User: What surface does this 94-residue minibinder cover on its target, a YgiT-type zinc finger protein from Eubacteriales?

Target: MFCDYCGRDTPCASVLRDRAVTIHGVRIPIQYKTHICGCCGEEIFDEAVETKIMQIAQEQYRKKKSILPAERLRKYMKENGLSPEEMAQKAECAVGEIIAASTGRLLDTNTDAKIKKAVGQ

Starting binder: SMAEDFYNRILRVVEALRGYHERLEAAVAETGSKELDWAARLVFKAIVILKIIAEQLDYADDDEEVYLVFAGNKTTPEGMNRILDGLEEVVARN

The two are predicted to dock like this:
């Protein structure tokens, strides 16, 4: 694999490592597989590894804080004929926060709670 | 908010770095230069890290250190401003 510290392909070892990601003040410990450069000992950069860490962190945040699933919000809005603007008025939050929640971006727990209350959850 | 300002600022720097990365990749394809290949890989790494940091800073509290995705390093919004100042200068020169 290419080591960006050494500037060349190097032999590497597969290892398990620990990292923490913080989302809205919540610390999420993550164990992940990565590679260590056999020449300099640094962790090999890999976009797929970094993407997966963030996906895992976001999913654990959703689970830990019981975040309203985006699909449930979209379904509620469709069934009740609500525009994002109307849903924002109902939830007493910003339209941008409704758009974010409905597209899968993570909200803090206070804003999420407002939306849950508005949809009856 | 300050986090939204960082998010947008970082995305503008990312777009400029994407253009630079594309030029480096073209130069590598034409010349086979190992030094340009190394530079292209570092620029790509910076792009990925900046996008992840933007999301983490968007989620951070005012006094919270943000994890840099690479190597477990942490920074703050103030520390990120210094990094962005430097990157904007590099982009302006190239």
């Amino acid at each position: 694999m290419f080591c960006d510290y050494c500037g060349r392909d190097t032999p590497c070892a597969s290892v398990l490592r620990d990292r923490a990601v913080t989302i809205h003040g919540v610390r999420i410990p993550i164990q992940y597989k990565t590679h260590i450069c056999g020449c300099c000992g640094e962790e090999i950069f890999d976009e797929a590894v970094e993407t997966k860490i963030m996906q895992i962190a976001q999913e654990q945040y959703r689970k830990k804080k019981s975040i309203l699933p985006a699909e449930r919000l979209r379904k509620y809005m469709k069934e009740n004929g609500l525009s994002p603007e109307e849903m924002a008025q109902k939830a007493e939050c910003a339209v941008g926060e409704i758009i974010a929640a409905s597209t899968g971006r993570l909200l803090d727990t206070n804003t999420d709670a407002k939306i849950k209350k508005a949809v009856g959850q | 908010s300050m986090a939204e300002d960082f998010y947008n600022r970082i995305l503008r720097v990312v777009e400029a770095l994407r253009g630079y990365h594309e030029r480096l990749e073209a130069a590598v394809a034409e010349t086979g230069s190992k030094e340009l290949d190394w530079a292209a890989r570092l620029v790509f790494k910076a792009i990925v890290i900046l996008k992840i940091i933007a999301e983490q800073l968007d989620y951070a509290d005012d006094d919270e250190e943000v994890y840099l995705v690479f190597a477990g390093n942490k920074t703050t919004p103030e520390g990120m401003n210094r990094i962005l100042d430097g990157l904007e200068e590099v982009v302006a020169r190239n």

Advisor: It covers a long strip, mostly with its second helix. At one end, binder Trp38 lies against target Phe2, Cys6 and Gly7. The middle crosses target Phe45 and the acidic Glu47 and Glu50. At the other end, binder Tyr59 meets target Ile23, His24 and Leu106. All structures and effects on binding here come from computation, not experiment.

User: In the model, do Val48 to Phe, Ile52 to Leu and Glu65 to Asp together tighten or loosen the complex?

Advisor: They tighten the modelled complex greatly, and this variant becomes the template, the best design so far and the basis for further substitutions. In helix 2, Phe48 keeps valine's contacts with target Phe45 and Glu47 and also reaches Glu50, while Leu52 retains target Glu50 but gives up Met54. In helix 3, Asp65 hydrogen-bonds to the backbone of target Gly25, where glutamate had no lasting partner.

The binder also shifts, gaining contacts that include a hydrogen bond from its Tyr59 to the target Leu106 backbone, and losing one to target Arg19. No single substitution can take the credit.

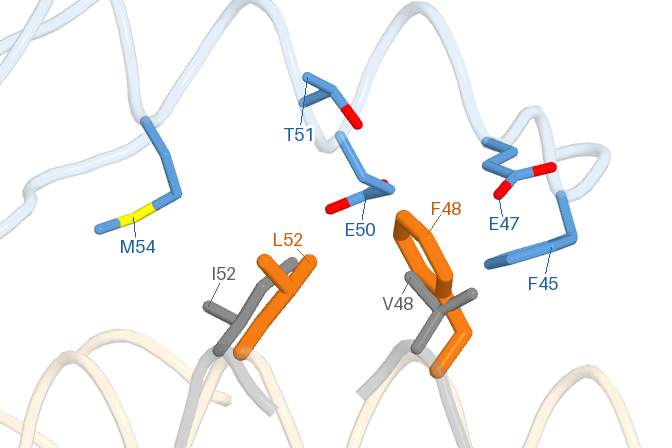
Val48 to Phe and Ile52 to Leu, with old side chains gray, new ones orange, and target Phe45, Glu47, Glu50 and Met54 blue. Here and below, any dashes link polar atoms that lie close in one sampled model; a bond that most other predictions lack is treated as absent in the text.

User: What would you anticipate for binding from Phe48 to Glu?

Advisor: A large predicted decline, so the template stays. Glutamate still touches target Phe45 and Glu47, but loses Glu50 and puts a negative charge beside Glu47. Binder Phe44 also loses contact with target Glu47. Repulsion from this acidic patch is the likely cause.

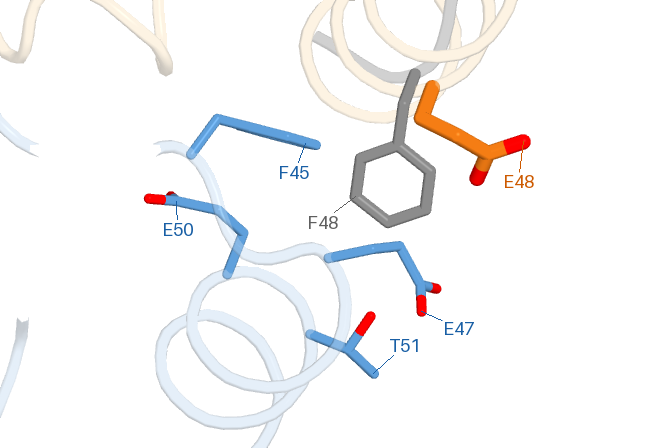
Phe48 to Glu beside target Phe45, Glu47, Glu50 and Thr51.

User: Is a variant with Arg41 to Asp, Asp58 to Pro and Tyr59 to Ile expected to keep, gain or lose binding?

Advisor: It is expected to lose a great deal, and is set aside. In the template, Arg41 rests on target Phe2, Asp58 forms a salt bridge with target Arg105, and Tyr59 hydrogen-bonds to target His24 and Leu106. The variant cannot be placed reliably, so its contacts are unknown. Proline may distort helix 2, but any of the three could contribute.

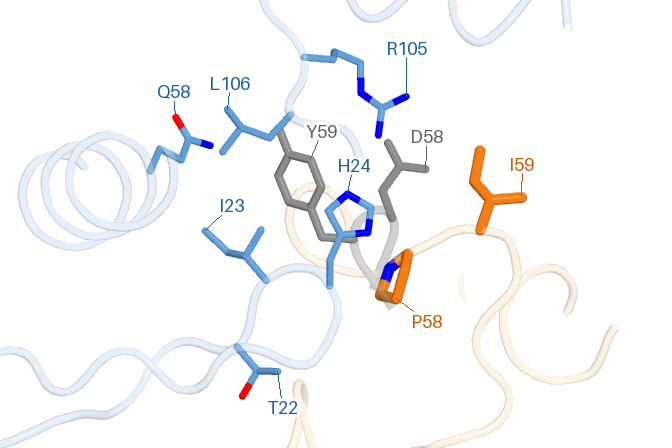
Tyr59 to Ile and Asp58 to Pro, laid onto the template's pose near target Ile23, His24, Arg105 and Leu106.

User: Suppose Lys45 to Trp, Phe48 to Asn and Val69 to Gln were present. Would the binder be poorer?

Advisor: Yes, far poorer by prediction, so none is kept. The template's Lys45 lies against target Asp4 and Phe45, its Phe48 also covers target Phe45, and its Val69 only grazes target Thr22. No trustworthy arrangement emerges for the variant. A bulky tryptophan next to a polar asparagine may fit the middle of the strip badly.

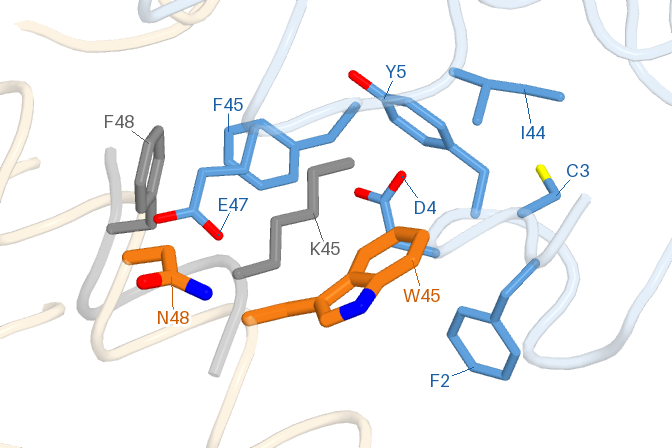
Lys45 to Trp and Phe48 to Asn near target Phe2, Asp4, Phe45 and Glu47.

User: With Leu42 to Phe, Tyr59 to Phe and Asp65 to Ala, is the binder stronger or weaker than the template?

Advisor: Much weaker in the model, and the template stands. Phe42 loses leucine's contact with target Asp4. Phe59 keeps the backbone hydrogen bond to target His24 and still touches Leu106, but loses Ile23 and, lacking a hydroxyl, the bond to Leu106. Ala65 merely brushes target Gly25. The missing hydrogen bonds plausibly matter, though this step cannot separate their effects.

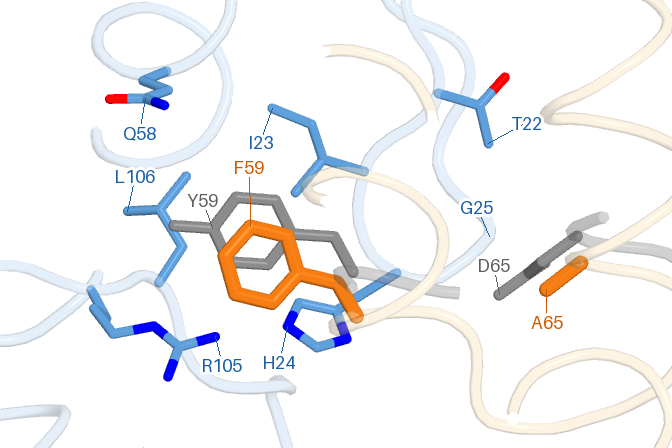
Tyr59 to Phe and Asp65 to Ala with target Ile23, His24, Gly25 and Leu106.

User: By your best estimate, do Phe44 to Arg, Glu55 to Val and Gly72 to Lys strengthen, weaken or preserve binding?

Advisor: They roughly preserve predicted binding, and are not carried forward. Arg44 trades packing on target Phe45 and Glu47 for a salt bridge with Glu47. Val55 still touches target Met54 but loses the hydrogen bond to Gln58. Lys72 hydrogen-bonds to target Thr22 and the Ala20 backbone, where glycine made little contact. Elsewhere, bonds to the target Gly25 and Leu106 backbones disappear, so gains and losses may cancel.

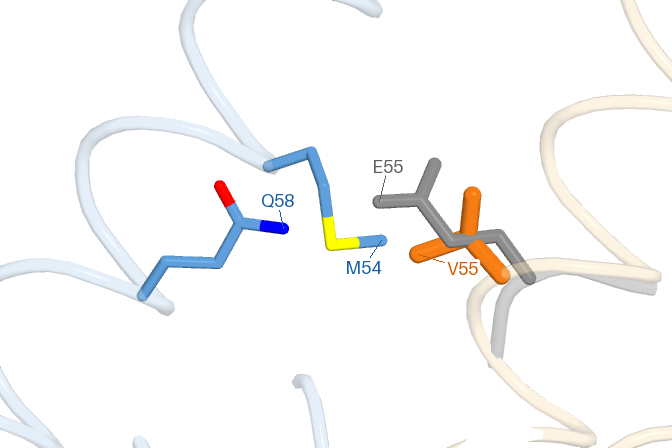
Glu55 to Val beside target Met54 and Gln58.

User: Does Asp65 to Leu alone tighten or loosen the modelled complex?

Advisor: It loosens it greatly in the prediction, so Asp65 stays. Leucine's side chain cannot hydrogen-bond to target Gly25 and finds no other steady contact. Binder Asp61 also lets go of target His24, and binder Ile49 of target Phe45. A polar group at position 65 appears to help seat the binder.

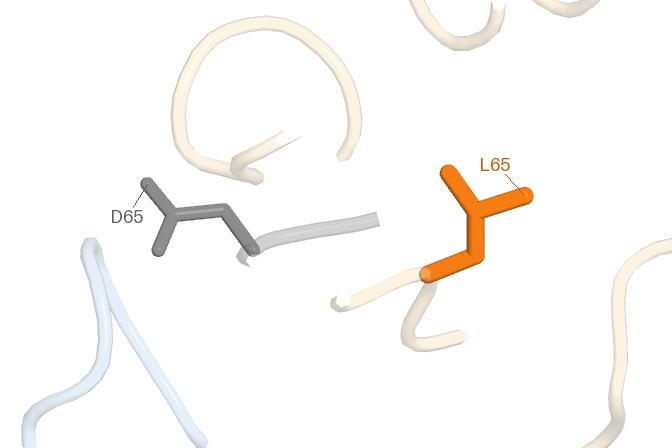
Asp65 to Leu, with the old binder laid onto the new pose and no target residue close enough to draw.

User: What outcome would you anticipate from Phe48 to Tyr, Leu52 to Lys and Tyr59 to Leu?

Advisor: A steep decline in computed binding, leaving the template unchanged. The original Phe48 and Leu52 both lie against target Glu50, while Tyr59 spans target His24 and Leu106. The variant's placement is too uncertain to say what replaces these contacts. Losing Tyr59 is a reasonable suspect, but is not isolated.

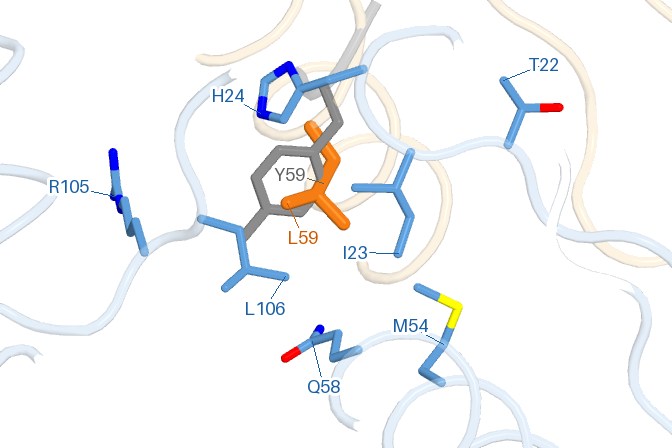
Tyr59 to Leu near target Ile23, His24, Gln58 and Leu106.

User: Should Leu52 to His, Tyr59 to Val and Val69 to His keep, gain or lose binding?

Advisor: They are predicted to lose binding heavily, and are dropped. His52 touches target Met54 instead of Glu50, and His69 loses valine's faint contact with target Thr22. Val59 retains none of tyrosine's contacts, perhaps because it is too short. Binder Glu55 also separates from target Met54 and Gln58, suggesting that this end of the helix lifts away.

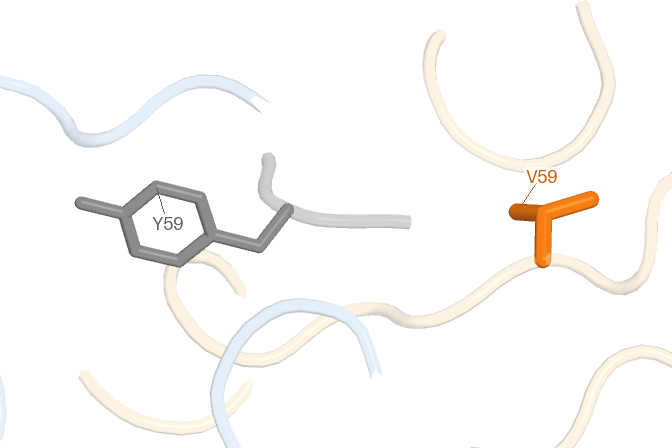
Tyr59 to Val, with the old binder laid onto the new pose and no target residue within drawing range.

User: Suppose the binder had Leu11 to Gln, Lys34 to Pro and Asp62 to Asn. Would it be poorer?

Advisor: No, it is predicted to be better, and all three enter the template. Position 11 is in helix 1, 34 in helix 2 and 62 in a loop. None holds a steady target contact before or after, so the contacts do not explain the gain.

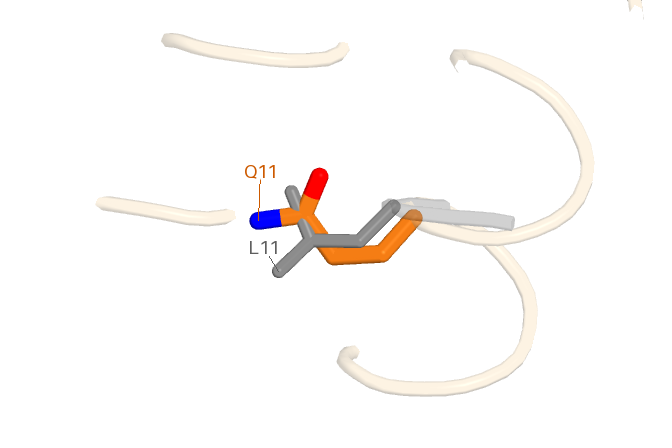
Leu11 to Gln, with no target residue near enough to show.

User: Do Leu52 to Met, Gln56 to Asp and Asp65 to Glu make a stronger or weaker binder than this template?

Advisor: A far weaker one by prediction, so they are not adopted. Met52 adds target Met54 to its Glu50 contact, but Asp56, in helix 2, only skims target Val21 and Met54, where glutamine sat snugly. Glu65 touches target His24 and Gly25 without aspartate's hydrogen bond. Either loss could outweigh the added packing.

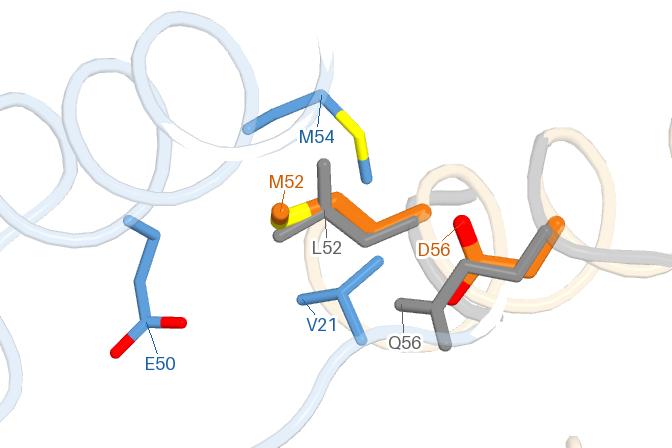
Gln56 to Asp and Leu52 to Met with target Val21, Glu50 and Met54.

User: Would you estimate that Gln56 to Val strengthens, weakens or preserves binding?

Advisor: It preserves it, by the computed estimate, and the template keeps glutamine. Valine rests on the same target residues, Val21 and Met54, and binder Tyr59 gains contacts with target Met54 and Gln58. Position 56 seems to need packing more than an amide group.

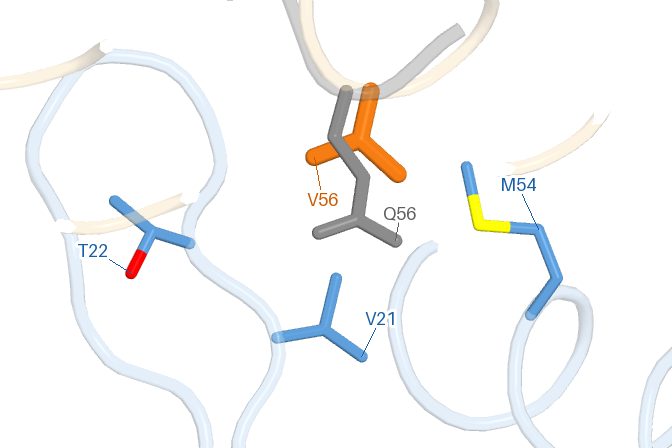
Gln56 to Val beside target Val21, Thr22 and Met54.

User: Does Phe48 to Ala tighten or loosen the complex?

Advisor: Neither; the modelled binding is about the same, and Phe48 stays. Alanine touches target Phe45 but no longer Glu47 or Glu50. Meanwhile, binder Leu52 moves from target Glu50 to Met54, and binder Gln56 gains a hydrogen bond to the target Thr22 backbone. The ring appears dispensable, which supports charge as the trouble with glutamate here.

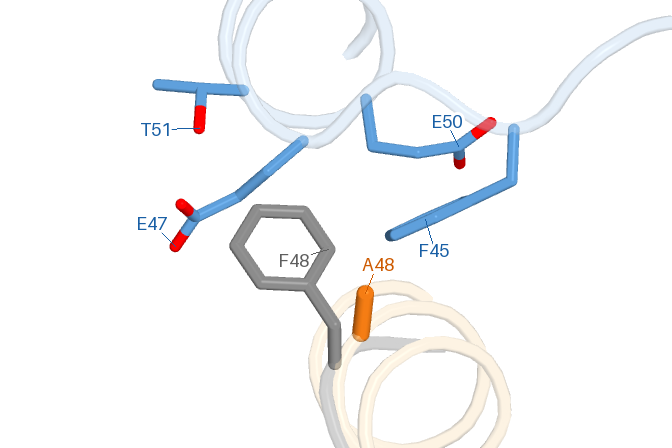
Phe48 to Ala facing target Phe45, Glu47, Glu50 and Thr51.

User: What would you anticipate from Gly72 to Asp?

Advisor: An improvement in predicted binding, and Asp72 joins the template. Glycine, in helix 3, scarcely reaches target Ala20. Aspartate lies against target Ala20 and Val21, hydrogen-bonds to both the backbone and side chain of Thr22, and forms a salt bridge with Arg27. Its carboxylate probably suits these strands because they offer hydrogen-bond donors beside a positive charge.

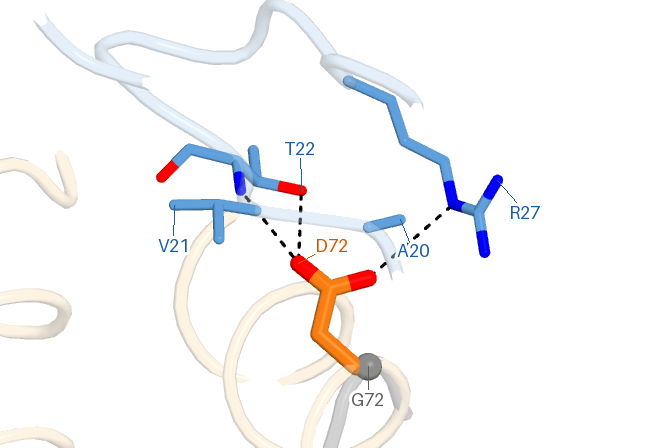
Gly72 to Asp with target Ala20, Val21, Thr22 and Arg27.

User: Is Asp65 to Gln expected to keep, gain or lose binding?

Advisor: It is expected to keep it, and the template retains aspartate. Glutamine preserves the hydrogen bond to the target Gly25 backbone and adds packing on His24 and Gly25. That bond seems to matter more than charge: the much weaker predictions with leucine, alanine and glutamate all lack it, although only leucine appears as a lone substitution.

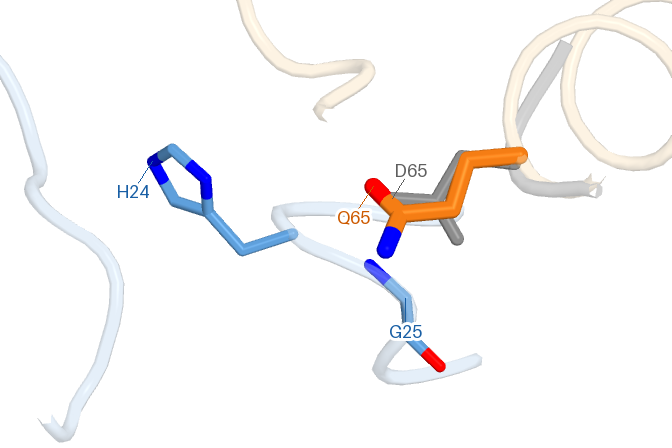
Asp65 to Gln beside target His24 and Gly25.

User: Suppose Phe48 to Val restored the starting residue. Would the binder be poorer?

Advisor: No, about as good in the model, and the template is unchanged. Valine keeps target Phe45 and Glu47 but loses Glu50, while binder Leu52 picks up target Met54. This suggests that the first step's gain owes more to position 52 or 65, though the surrounding sequence now differs.

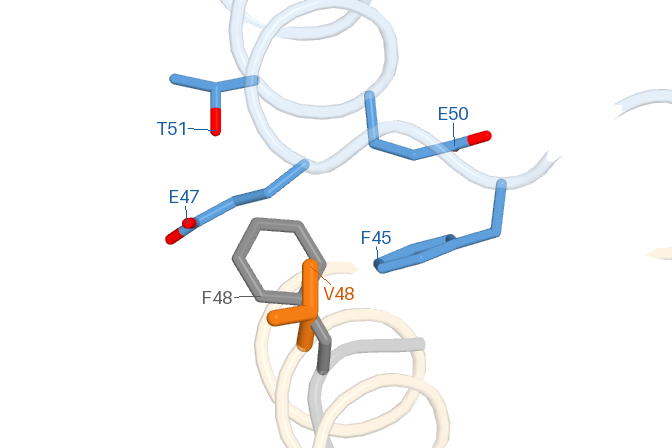
Phe48 to Val against target Phe45, Glu47, Glu50 and Thr51.

User: Which design is best overall?

Advisor: The current template, predicted to bind far better than the start. It carries Leu11 to Gln, Lys34 to Pro, Val48 to Phe, Ile52 to Leu, Asp62 to Asn, Glu65 to Asp and Gly72 to Asp.

Its sequence: SMAEDFYNRIQRVVEALRGYHERLEAAVAETGSPELDWAARLVFKAIFILKLIAEQLDYADNDEDVYLVFADNKTTPEGMNRILDGLEEVVARN

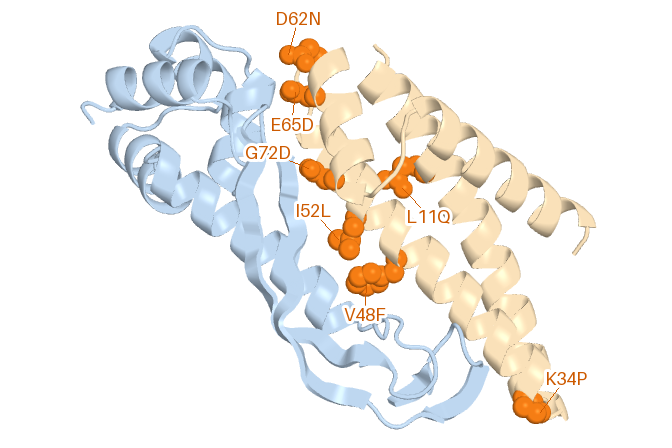
The whole final complex, with the target pale blue, the binder pale orange and side chains that differ from the start as orange spheres.

User: What does this target want from a binder?

Advisor: The predictions favor a long helix with aromatic residues spaced along it: Trp38 on target Phe2 and Cys6, Phe44 on target Phe45, and Tyr59 between target His24 and Leu106. Binder Lys45 and Asp58 add salt bridges to target Asp4 and Arg105, respectively. Tyr59 looks worth keeping, since every variant replacing it fares much worse, though always alongside other substitutions.

On helix 3, they favor polar side chains that reach the target backbone: Asp or Gln at 65 for target Gly25, and Asp at 72 for target Thr22 and the nearby charge of Arg27. Binder position 48 accepts Phe, Val or Ala, and 56 accepts Gln or Val. The clearest things to avoid, by these predictions, are a negative charge at 48, beside target Glu47, and a hydrophobic side chain at 65 that gives up the hydrogen bond.